Antibody replacements at the surface of a Nocardiopsis DUF5348 protein

The target is a DUF5348 domain-containing protein from Nocardiopsis, and the sequence used here may be just one domain of it. The binder is an antibody Fv with a heavy chain (HC) and a light chain (LC).

Target sequence: MTGTLITKKSDIPASGRLGVWQGGEFSWYPHDAHEGYYYCQILGDGGDVVWRTTFDGRFLRELIMWKVERGLFRRRCEPLHTTQQVTRDR

Starting Fv: VH: QVQLVQSGAEVKKPGASVKVSCKASGYTFTGYIISWVRQAPGQGLEWMGVIHDDGFPNYAQKLQGRVTMTTDTSTSTAYMELRSLRSDDTAVYYCARHDHHESEVWGQGTTVTVSS VL: DIQMTQSPSSLSASVGDRVTITCRASEDVAFLLSWYQQKPGKAPKLLIYAAKYLQTGVPSRFSGSGSGTDFTLTISSLQPEDFATYYCQQSQTPPTFGQGTKLEIK

Backbone model:
Amino acid sequence: MTGTLITKKSDIPASGRLGVWQGGEFSWYPHDAHEGYYYCQILGDGGDVVWRTTFDGRFLRELIMWKVERGLFRRRCEPLHTTQQVTRDR
Amino acid sequence: QVQLVQSGAEVKKPGASVKVSCKASGYTFTGYIISWVRQAPGQGLEWMGVIHDDGFPNYAQKLQGRVTMTTDTSTSTAYMELRSLRSDDTAVYYCARHDHHESEVWGQGTTVTVSS
Amino acid sequence: DIQMTQSPSSLSASVGDRVTITCRASEDVAFLLSWYQQKPGKAPKLLIYAAKYLQTGVPSRFSGSGSGTDFTLTISSLQPEDFATYYCQQSQTPPTFGQGTKLEIK
Repeated sequence: MTGTLITKKSDIPASGRLGVWQGGEFSWYPHDAHEGYYYCQILGDGGDVVWRTTFDGRFLRELIMWKVERGLFRRRCEPLHTTQQVTRDR
Repeated sequence: QVQLVQSGAEVKKPGASVKVSCKASGYTFTGYIISWVRQAPGQGLEWMGVIHDDGFPNYAQKLQGRVTMTTDTSTSTAYMELRSLRSDDTAVYYCARHDHHESEVWGQGTTVTVSS
Repeated sequence: DIQMTQSPSSLSASVGDRVTITCRASEDVAFLLSWYQQKPGKAPKLLIYAAKYLQTGVPSRFSGSGSGTDFTLTISSLQPEDFATYYCQQSQTPPTFGQGTKLEIK
């Protein structure tokens, strides 16, 4: 019912999450104060945020495709839940 | 023009804390991340952490538990506090604003000396 | 943490020489690699971002290449103002710097 297979840049939604082949998850969502930019997170196996950064959308899509094409990210993109979009008090 | 101006040099004893400020001007402070990097005398660069404009921090693992990074948007100022200082914390501390694709602005550096 | 290993640790070269500095990551960092120049007593200066793009104001004699784990900074014709220490940095995960390469001009 949910999820999108990523095969090209146009498949990449404005927000989502992808499994990392060795474990954990990469997720992204639009920045609310910097148009065209995205918050991006790496979650560890335990669900904690290991890394958070920002990218513009072109750079983000290039990165996702680079990783998907090399099997470093899983191809199935799942939608975010609200709690996954925001990591508070970290 | 975009500037980051840091607070002045500090001399501290082991066990004390230091809080370095980084005042931004020339751009809209929100929407950008501030990173902190230090360099011990004669050594390479060491990333310490980052503070996002929404208040979320990421810290280097070796500093986890000893460092706090914050911002005050009303004064466009970022802060880095390092606690339980040791002599190997002697370094120049830099703040930097990142714009991943266009520009990067660095503060002038703040020398922190930790000695008994 | 991802380890970044630079080679060589230091080198001397003459004005006009072509200089190559390499950086190897302990695991894949895609193209999320930056090159910095630092002169004594100064903050680092970003030269190259995303492995190959020149930062604004950086002379075209600087270039970057590579992806994945192996990256190269090239100075095509060395100038006297290029003596400095050079650092690579990955930013795919919590950032890490290479140990630096000191470039001395003869």

The site takes in strand residues Tyr37 and Val50 to Asp56, helical residues from Arg58 to Arg70, and loop residues including His34, Val49, Leu72 and Arg88. Numbering runs sequentially along each chain, without an antibody numbering scheme. Binder residues are marked HC or LC, and unmarked residues belong to the target.

All structures and changes in binding are computed, and none has been checked by measurement. Each mutant is built on and compared with the template, meaning the best design so far.

1. Could you check whether HC N58F gives the target a stronger partner than the starting Fv? Result: Yes, a stronger partner is predicted. In CDR-H2, HC Asn58 rests on Trp51 and hydrogen bonds to the Arg52 backbone. The phenylalanine gives up that bond but spreads across Val49, Val50, Trp51 and Arg52. Covering this largely nonpolar patch probably outweighs the lost bonds, which include one from HC Asp99 to Tyr37. This mutant becomes the template.

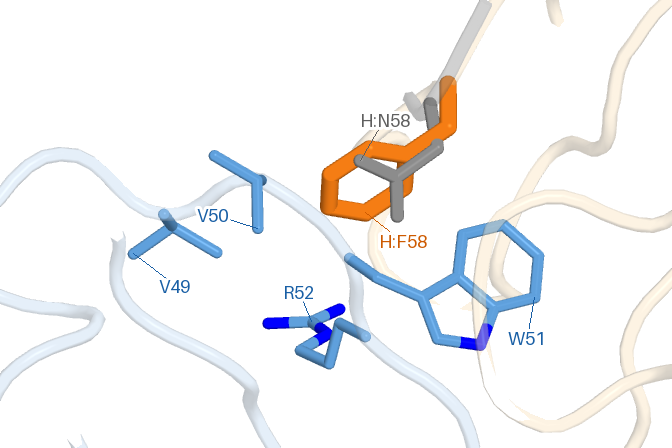
HC N58F beside Val49, Val50, Trp51 and Arg52, with the old side chain gray, the new one orange and target residues blue. Only one of the repeated predictions is pictured each time, with dashes for its possible hydrogen bonds; the text counts only contacts that most of the models share.

2. If HC G31Y and LC L32R were adopted, would they be worth keeping? Result: No, predicted binding declines sharply. In the template, HC Gly31 in CDR-H1 hydrogen bonds through its backbone to His34, and LC Leu32 in CDR-L1 sits against Phe55, Phe59 and Leu63. The mutant cannot be placed reliably on the target. A charge in that greasy patch could be costly, as could bulk in place of glycine, but the two effects are not separated. The template stays.

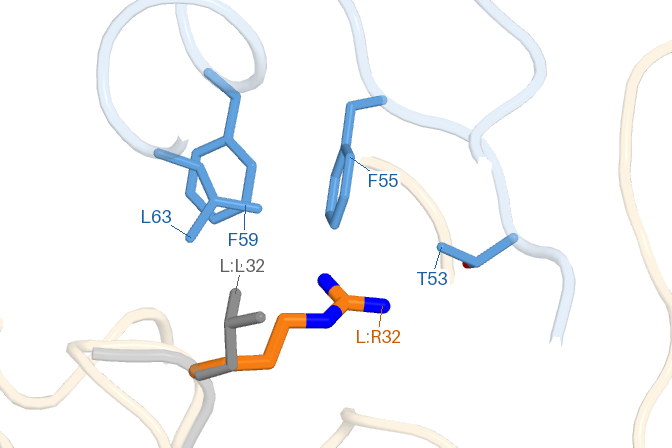
LC L32R laid onto the template's pose, near Thr53, Phe55, Phe59 and Leu63.

3. Is HC H100Q/H101F an upgrade over the template? Result: Yes, it is a predicted upgrade. In CDR-H3, HC His100 lies against Tyr37 and Phe55, while HC His101 has no lasting contact. HC Gln100 keeps those neighbours, reaches Phe59 and hydrogen bonds to both the backbone and side chain of Asp56. HC Phe101 settles against Phe55 and Phe59. An amide suits the polar spot and a ring suits the aromatic one, so either or both may help. Both enter the template.

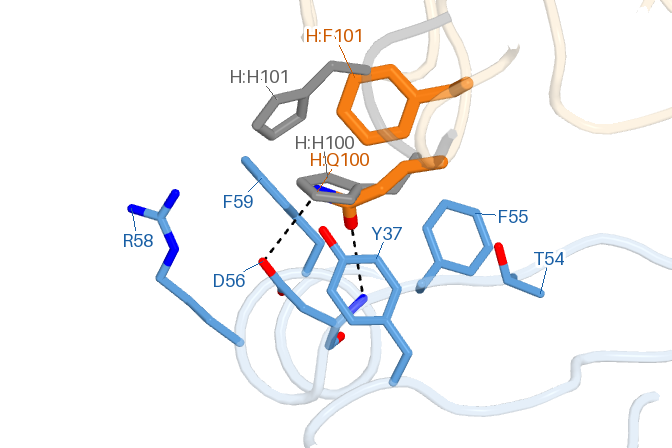
HC H100Q/H101F with Tyr37, Phe55, Asp56 and Phe59.

4. Might the LC F31S/Y53D mutant be expected to bind more poorly? Result: Yes, much poorer binding is expected. LC Phe31 in CDR-L1 lies along Phe59, Glu62 and Leu63, and LC Tyr53 in CDR-L2 grazes Phe59. The mutant docks differently, with LC Ser31 just brushing His34, Glu35 and Tyr37, and LC Asp53 hydrogen bonding to His34. Swapping both rings for small polar groups plausibly loosens the hold on the helical face. Neither replacement is kept.

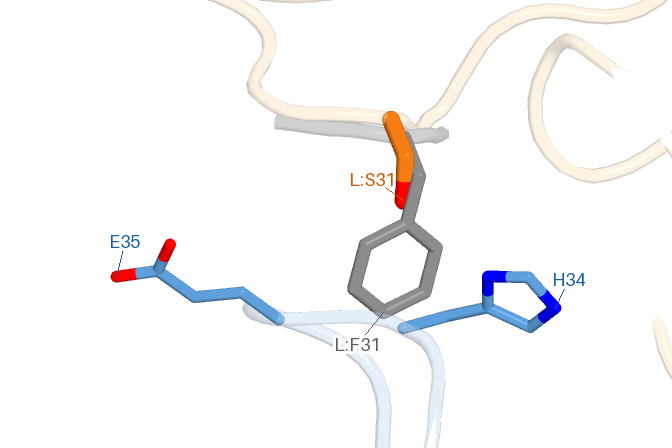
LC F31S near His34 and Glu35, with the old binder laid onto the new pose.

5. Does HC Y32L with LC A30M improve binding, or is it a liability? Result: It is a large liability in the model. HC Tyr32 in CDR-H1 leans on His34, a contact the leucine does not hold. In CDR-L1, LC Met30 extends beyond the alanine's contact with Trp66 to Leu63 and Lys67. Meanwhile LC Asp28 loses its salt bridge to Lys67 and its contact with Leu72, and LC Leu32 leaves Leu63. The methionine may be crowding its neighbours, though it is not tested alone. The template stands.

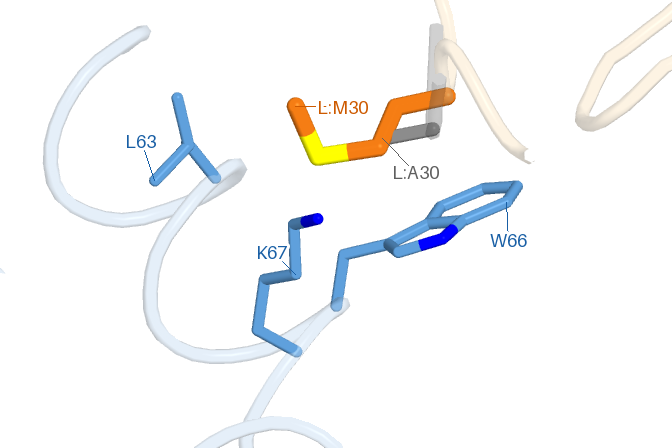
LC A30M beside Leu63, Trp66 and Lys67.

6. Can you tell me whether HC Y32S/D54E makes a stronger partner than the template? Result: No, a far weaker one is predicted. The replacements remove the ring that meets His34 and lengthen HC Asp54, the CDR-H2 acid paired with Arg52. No dependable binding position emerges, so there are no new contacts to read. Glutamate keeps the charge but may spoil the salt bridge's geometry, and the serine could also contribute. Both are discarded.

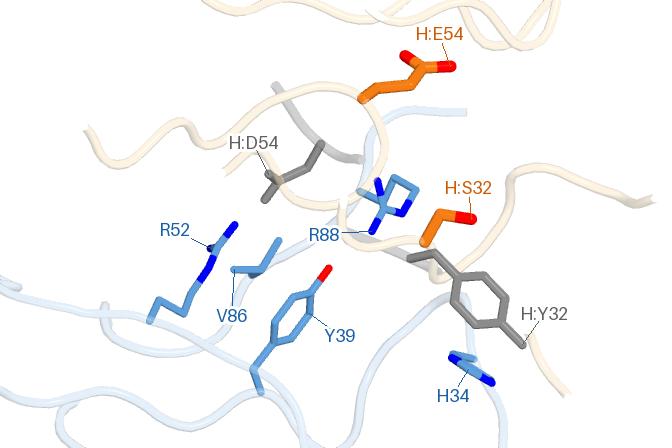
HC Y32S/D54E laid onto the template's pose, near His34, Tyr39, Arg52 and Arg88.

7. Would HC H52Q with LC L32F be worth keeping for binding purposes? Result: No, computed binding falls steeply. HC His52 in CDR-H2 rests on Arg52 and hydrogen bonds to its backbone and side chain, and the glutamine loses only the side-chain bond. LC Phe32 meets Phe55 and Leu63 as the leucine does, while LC Asp28 gains a backbone hydrogen bond to Lys67. These modest shifts do not explain so large a drop. The template is unchanged.

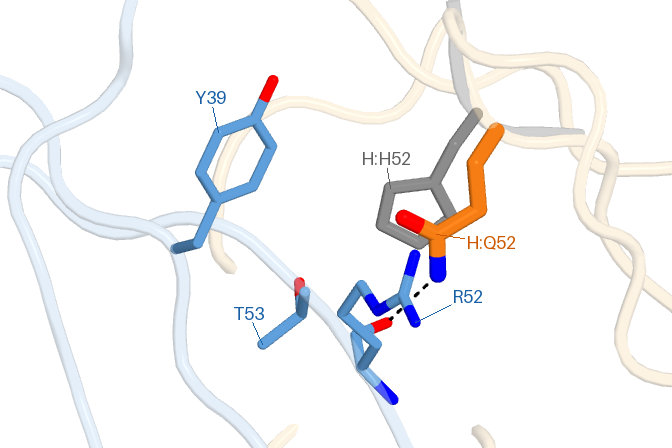
HC H52Q beside Tyr39, Arg52 and Thr53.

8. Is HC F56Y an upgrade for binding? Result: No, it is predicted to be a sideways move. Either ring at this CDR-H2 position lies against Arg52. The added hydroxyl finds no hydrogen-bonding partner on the target, which may be why it makes little difference. The template keeps HC Phe56.

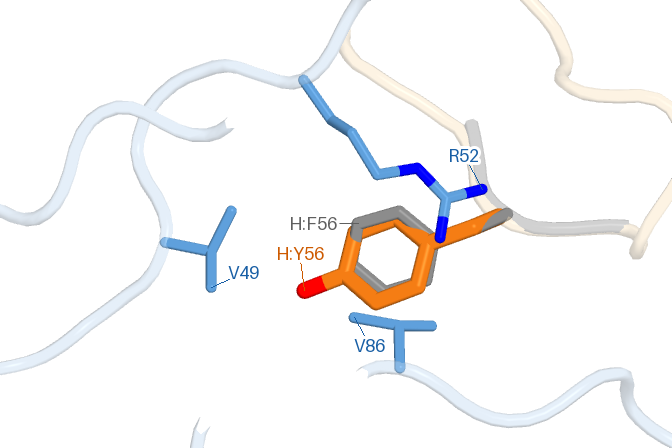
HC F56Y with Val49, Arg52 and Val86.

9. Might the HC Y32N mutant bind the target more poorly? Result: No, modelled binding is similar. The asparagine drops the tyrosine's contact with His34 and makes no stable one of its own. That contact therefore seems dispensable. This points suspicion toward LC A30M and HC D54E in mutants 5 and 6, although leucine and serine need not behave like asparagine. HC Tyr32 stays.

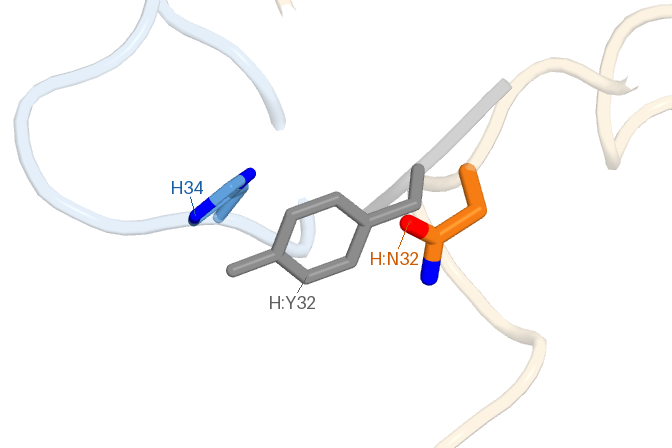
HC Y32N next to His34.

10. Does HC D99F with LC Q92D help binding or hurt it? Result: It improves predicted binding. In CDR-H3, the hydrogen bond from HC Asp99 to Tyr37 gives way to a ring nestled against His34, Tyr37 and Thr54. In CDR-L3, LC Asp92 turns the glutamine's hydrogen bond with Lys67 into a salt bridge, while LC Asp28 loses its own bridge to that lysine. HC His52 also loses its bond to the Arg52 backbone, and HC Gln100 its bond to the Asp56 side chain. The added packing, the new charge pair or both presumably outweigh these losses. Both replacements join the template.

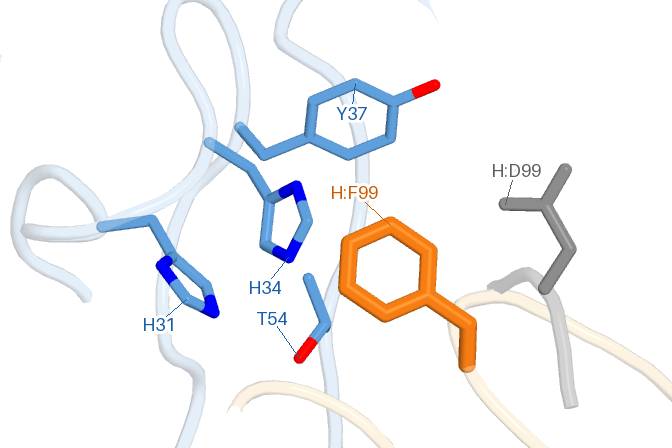
HC D99F among His31, His34, Tyr37 and Thr54.

11. Could you check whether HC Q100M gives the target a stronger partner? Result: No, the prediction is a weaker one. HC Gln100 contacts Phe55 and Asp56 and hydrogen bonds to the Asp56 backbone. Methionine adds contacts with Tyr37, Thr54 and Phe59, but its side chain cannot make that bond. Even with HC His52 regaining its bond to the Arg52 backbone, wider packing apparently does not make up for the missing amide. The glutamine is retained.

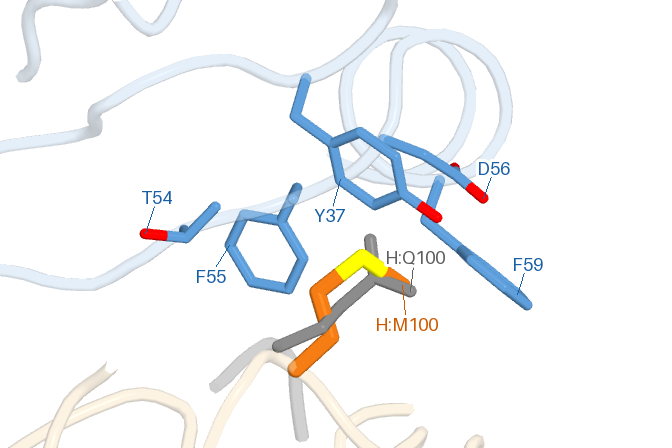
HC Q100M with Tyr37, Thr54, Phe55, Asp56 and Phe59.

12. If HC I33F were adopted, would it be worth keeping? Result: Not especially, as predicted binding barely changes. HC Ile33 in CDR-H1 has no persistent contact, whereas the phenylalanine reaches Thr53. HC Gln100 also picks up Tyr37, and LC Tyr49 picks up Phe59. The ring fits, but a small polar threonine may offer it little reward. The template stays.

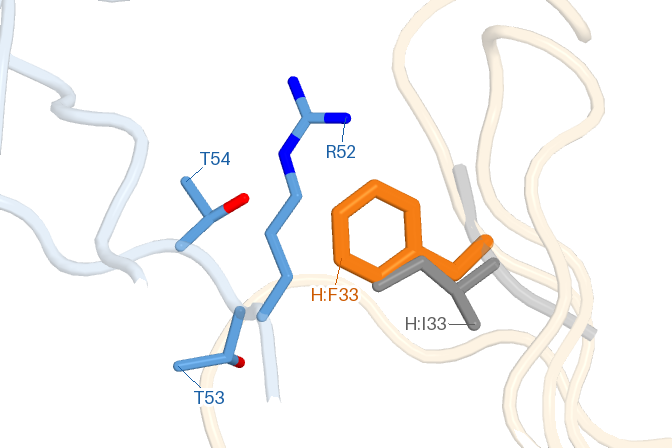
HC I33F near Arg52, Thr53 and Thr54.

13. Is HC I33F/H52Y an upgrade over the template? Result: No, the model makes it a sideways move. HC Phe33 again meets Thr53, and HC Tyr52 keeps the histidine's contact with Arg52 while adding Tyr39. Nearby, HC Asp53 loses its salt bridge to Arg88, so gains and losses may cancel. Neither replacement is carried forward.

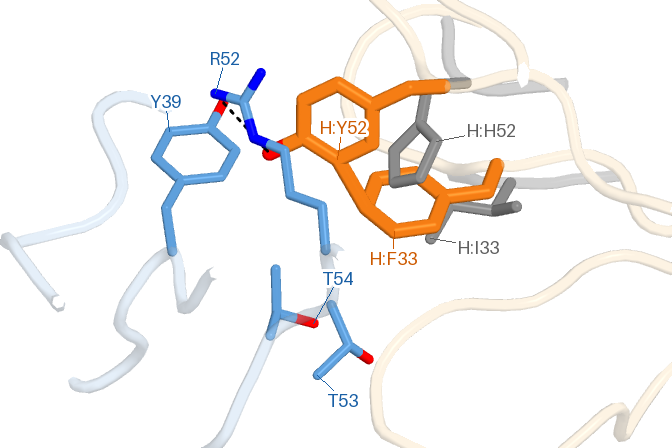
HC I33F/H52Y with Tyr39, Arg52, Thr53 and Thr54.

14. Should the HC H52Y/F58N mutant be expected to bind more poorly? Result: No, similar binding is expected. HC Asn58 trades the ring's broad contact from Val49 to Arg52 for a hydrogen bond to the Val50 backbone. HC Tyr52 stays against Arg52 and bonds to its backbone, HC Gln100 forms a backbone-to-backbone bond with Thr54, and HC Asp53 again loses Arg88. The new bonds along the strand may compensate for the missing ring. The template is kept.

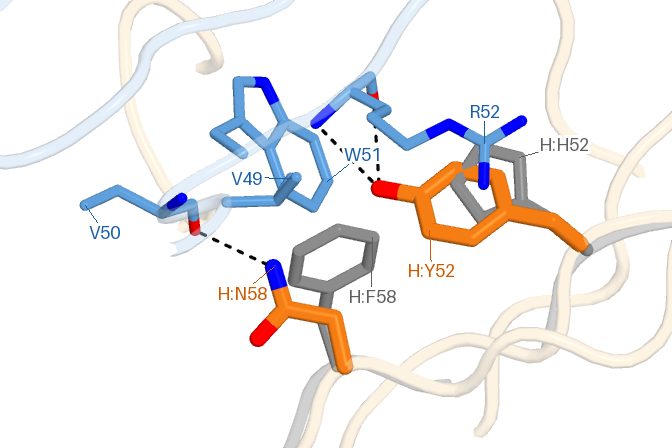
HC H52Y/F58N beside Val49, Val50, Trp51 and Arg52.

15. Does HC F58N/H98L improve binding, or is it a liability? Result: It is a predicted liability. HC Asn58 bonds to the Val50 backbone and touches Trp51, but covers less than the phenylalanine. In CDR-H3, HC His98 only skims Thr53, and the leucine makes no steady contact. HC His52 regains its bond to the Arg52 backbone and HC Gln100 reaches Tyr37, evidently too little to compensate. Losing the ring is a plausible cause, in line with mutant 1, but the leucine may share the blame. The template stays.

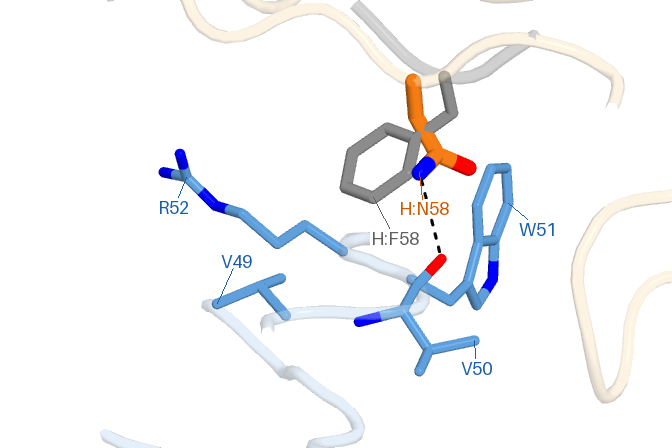
HC F58N with Val49, Val50, Trp51 and Arg52.

The best design overall is mutant 10, which carries HC N58F/D99F/H100Q/H101F and LC Q92D. It is predicted to bind far better than the starting Fv, and its interface is modelled with confidence.

Final Fv: VH: QVQLVQSGAEVKKPGASVKVSCKASGYTFTGYIISWVRQAPGQGLEWMGVIHDDGFPFYAQKLQGRVTMTTDTSTSTAYMELRSLRSDDTAVYYCARHFQFESEVWGQGTTVTVSS VL: DIQMTQSPSSLSASVGDRVTITCRASEDVAFLLSWYQQKPGKAPKLLIYAAKYLQTGVPSRFSGSGSGTDFTLTISSLQPEDFATYYCQQSDTPPTFGQGTKLEIK

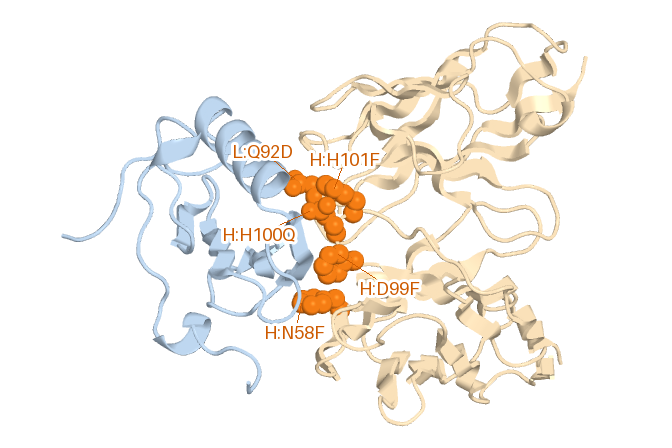
The whole final complex, with the target pale blue, the binder pale orange and side chains that differ from the start as orange spheres.

What does this target want from a binder? The predictions favor aromatic cover on its nonpolar and aromatic patches, with polar partners in between. Phenylalanine at HC 58 covers Val49 to Arg52, beside a Trp51 already flanked by HC Trp47, HC Val50, LC Pro94 and LC Pro95, although asparagine is tolerated there in combination with HC H52Y. CDR-H3 does best with a ring at HC 99 for His34 and Tyr37, a glutamine at HC 100 for the Asp56 backbone, and a ring at HC 101 for Phe55 and Phe59. Both rings arrive in paired replacements, so their individual worth is unknown.

On the helical side, the favored design keeps a small LC Ala30 against Trp66 and hydrophobic LC Phe31 and LC Leu32 against Leu63 and the nearby phenylalanines. Aspartates at HC 53, HC 54 and LC 92 meet Arg88, Arg52 and Lys67 respectively.

The predictions argue against methionine at HC 100. Less certainly, since each is tested only in a pair, they argue against enlarging HC Gly31, HC Asp54 or LC Ala30, stripping the rings from LC 31 and LC 53, placing glutamine at HC 52, or putting arginine or phenylalanine at LC 32. HC Y32N, HC I33F and HC F56Y are tolerated without predicted gain, so touching more of the target is not enough by itself.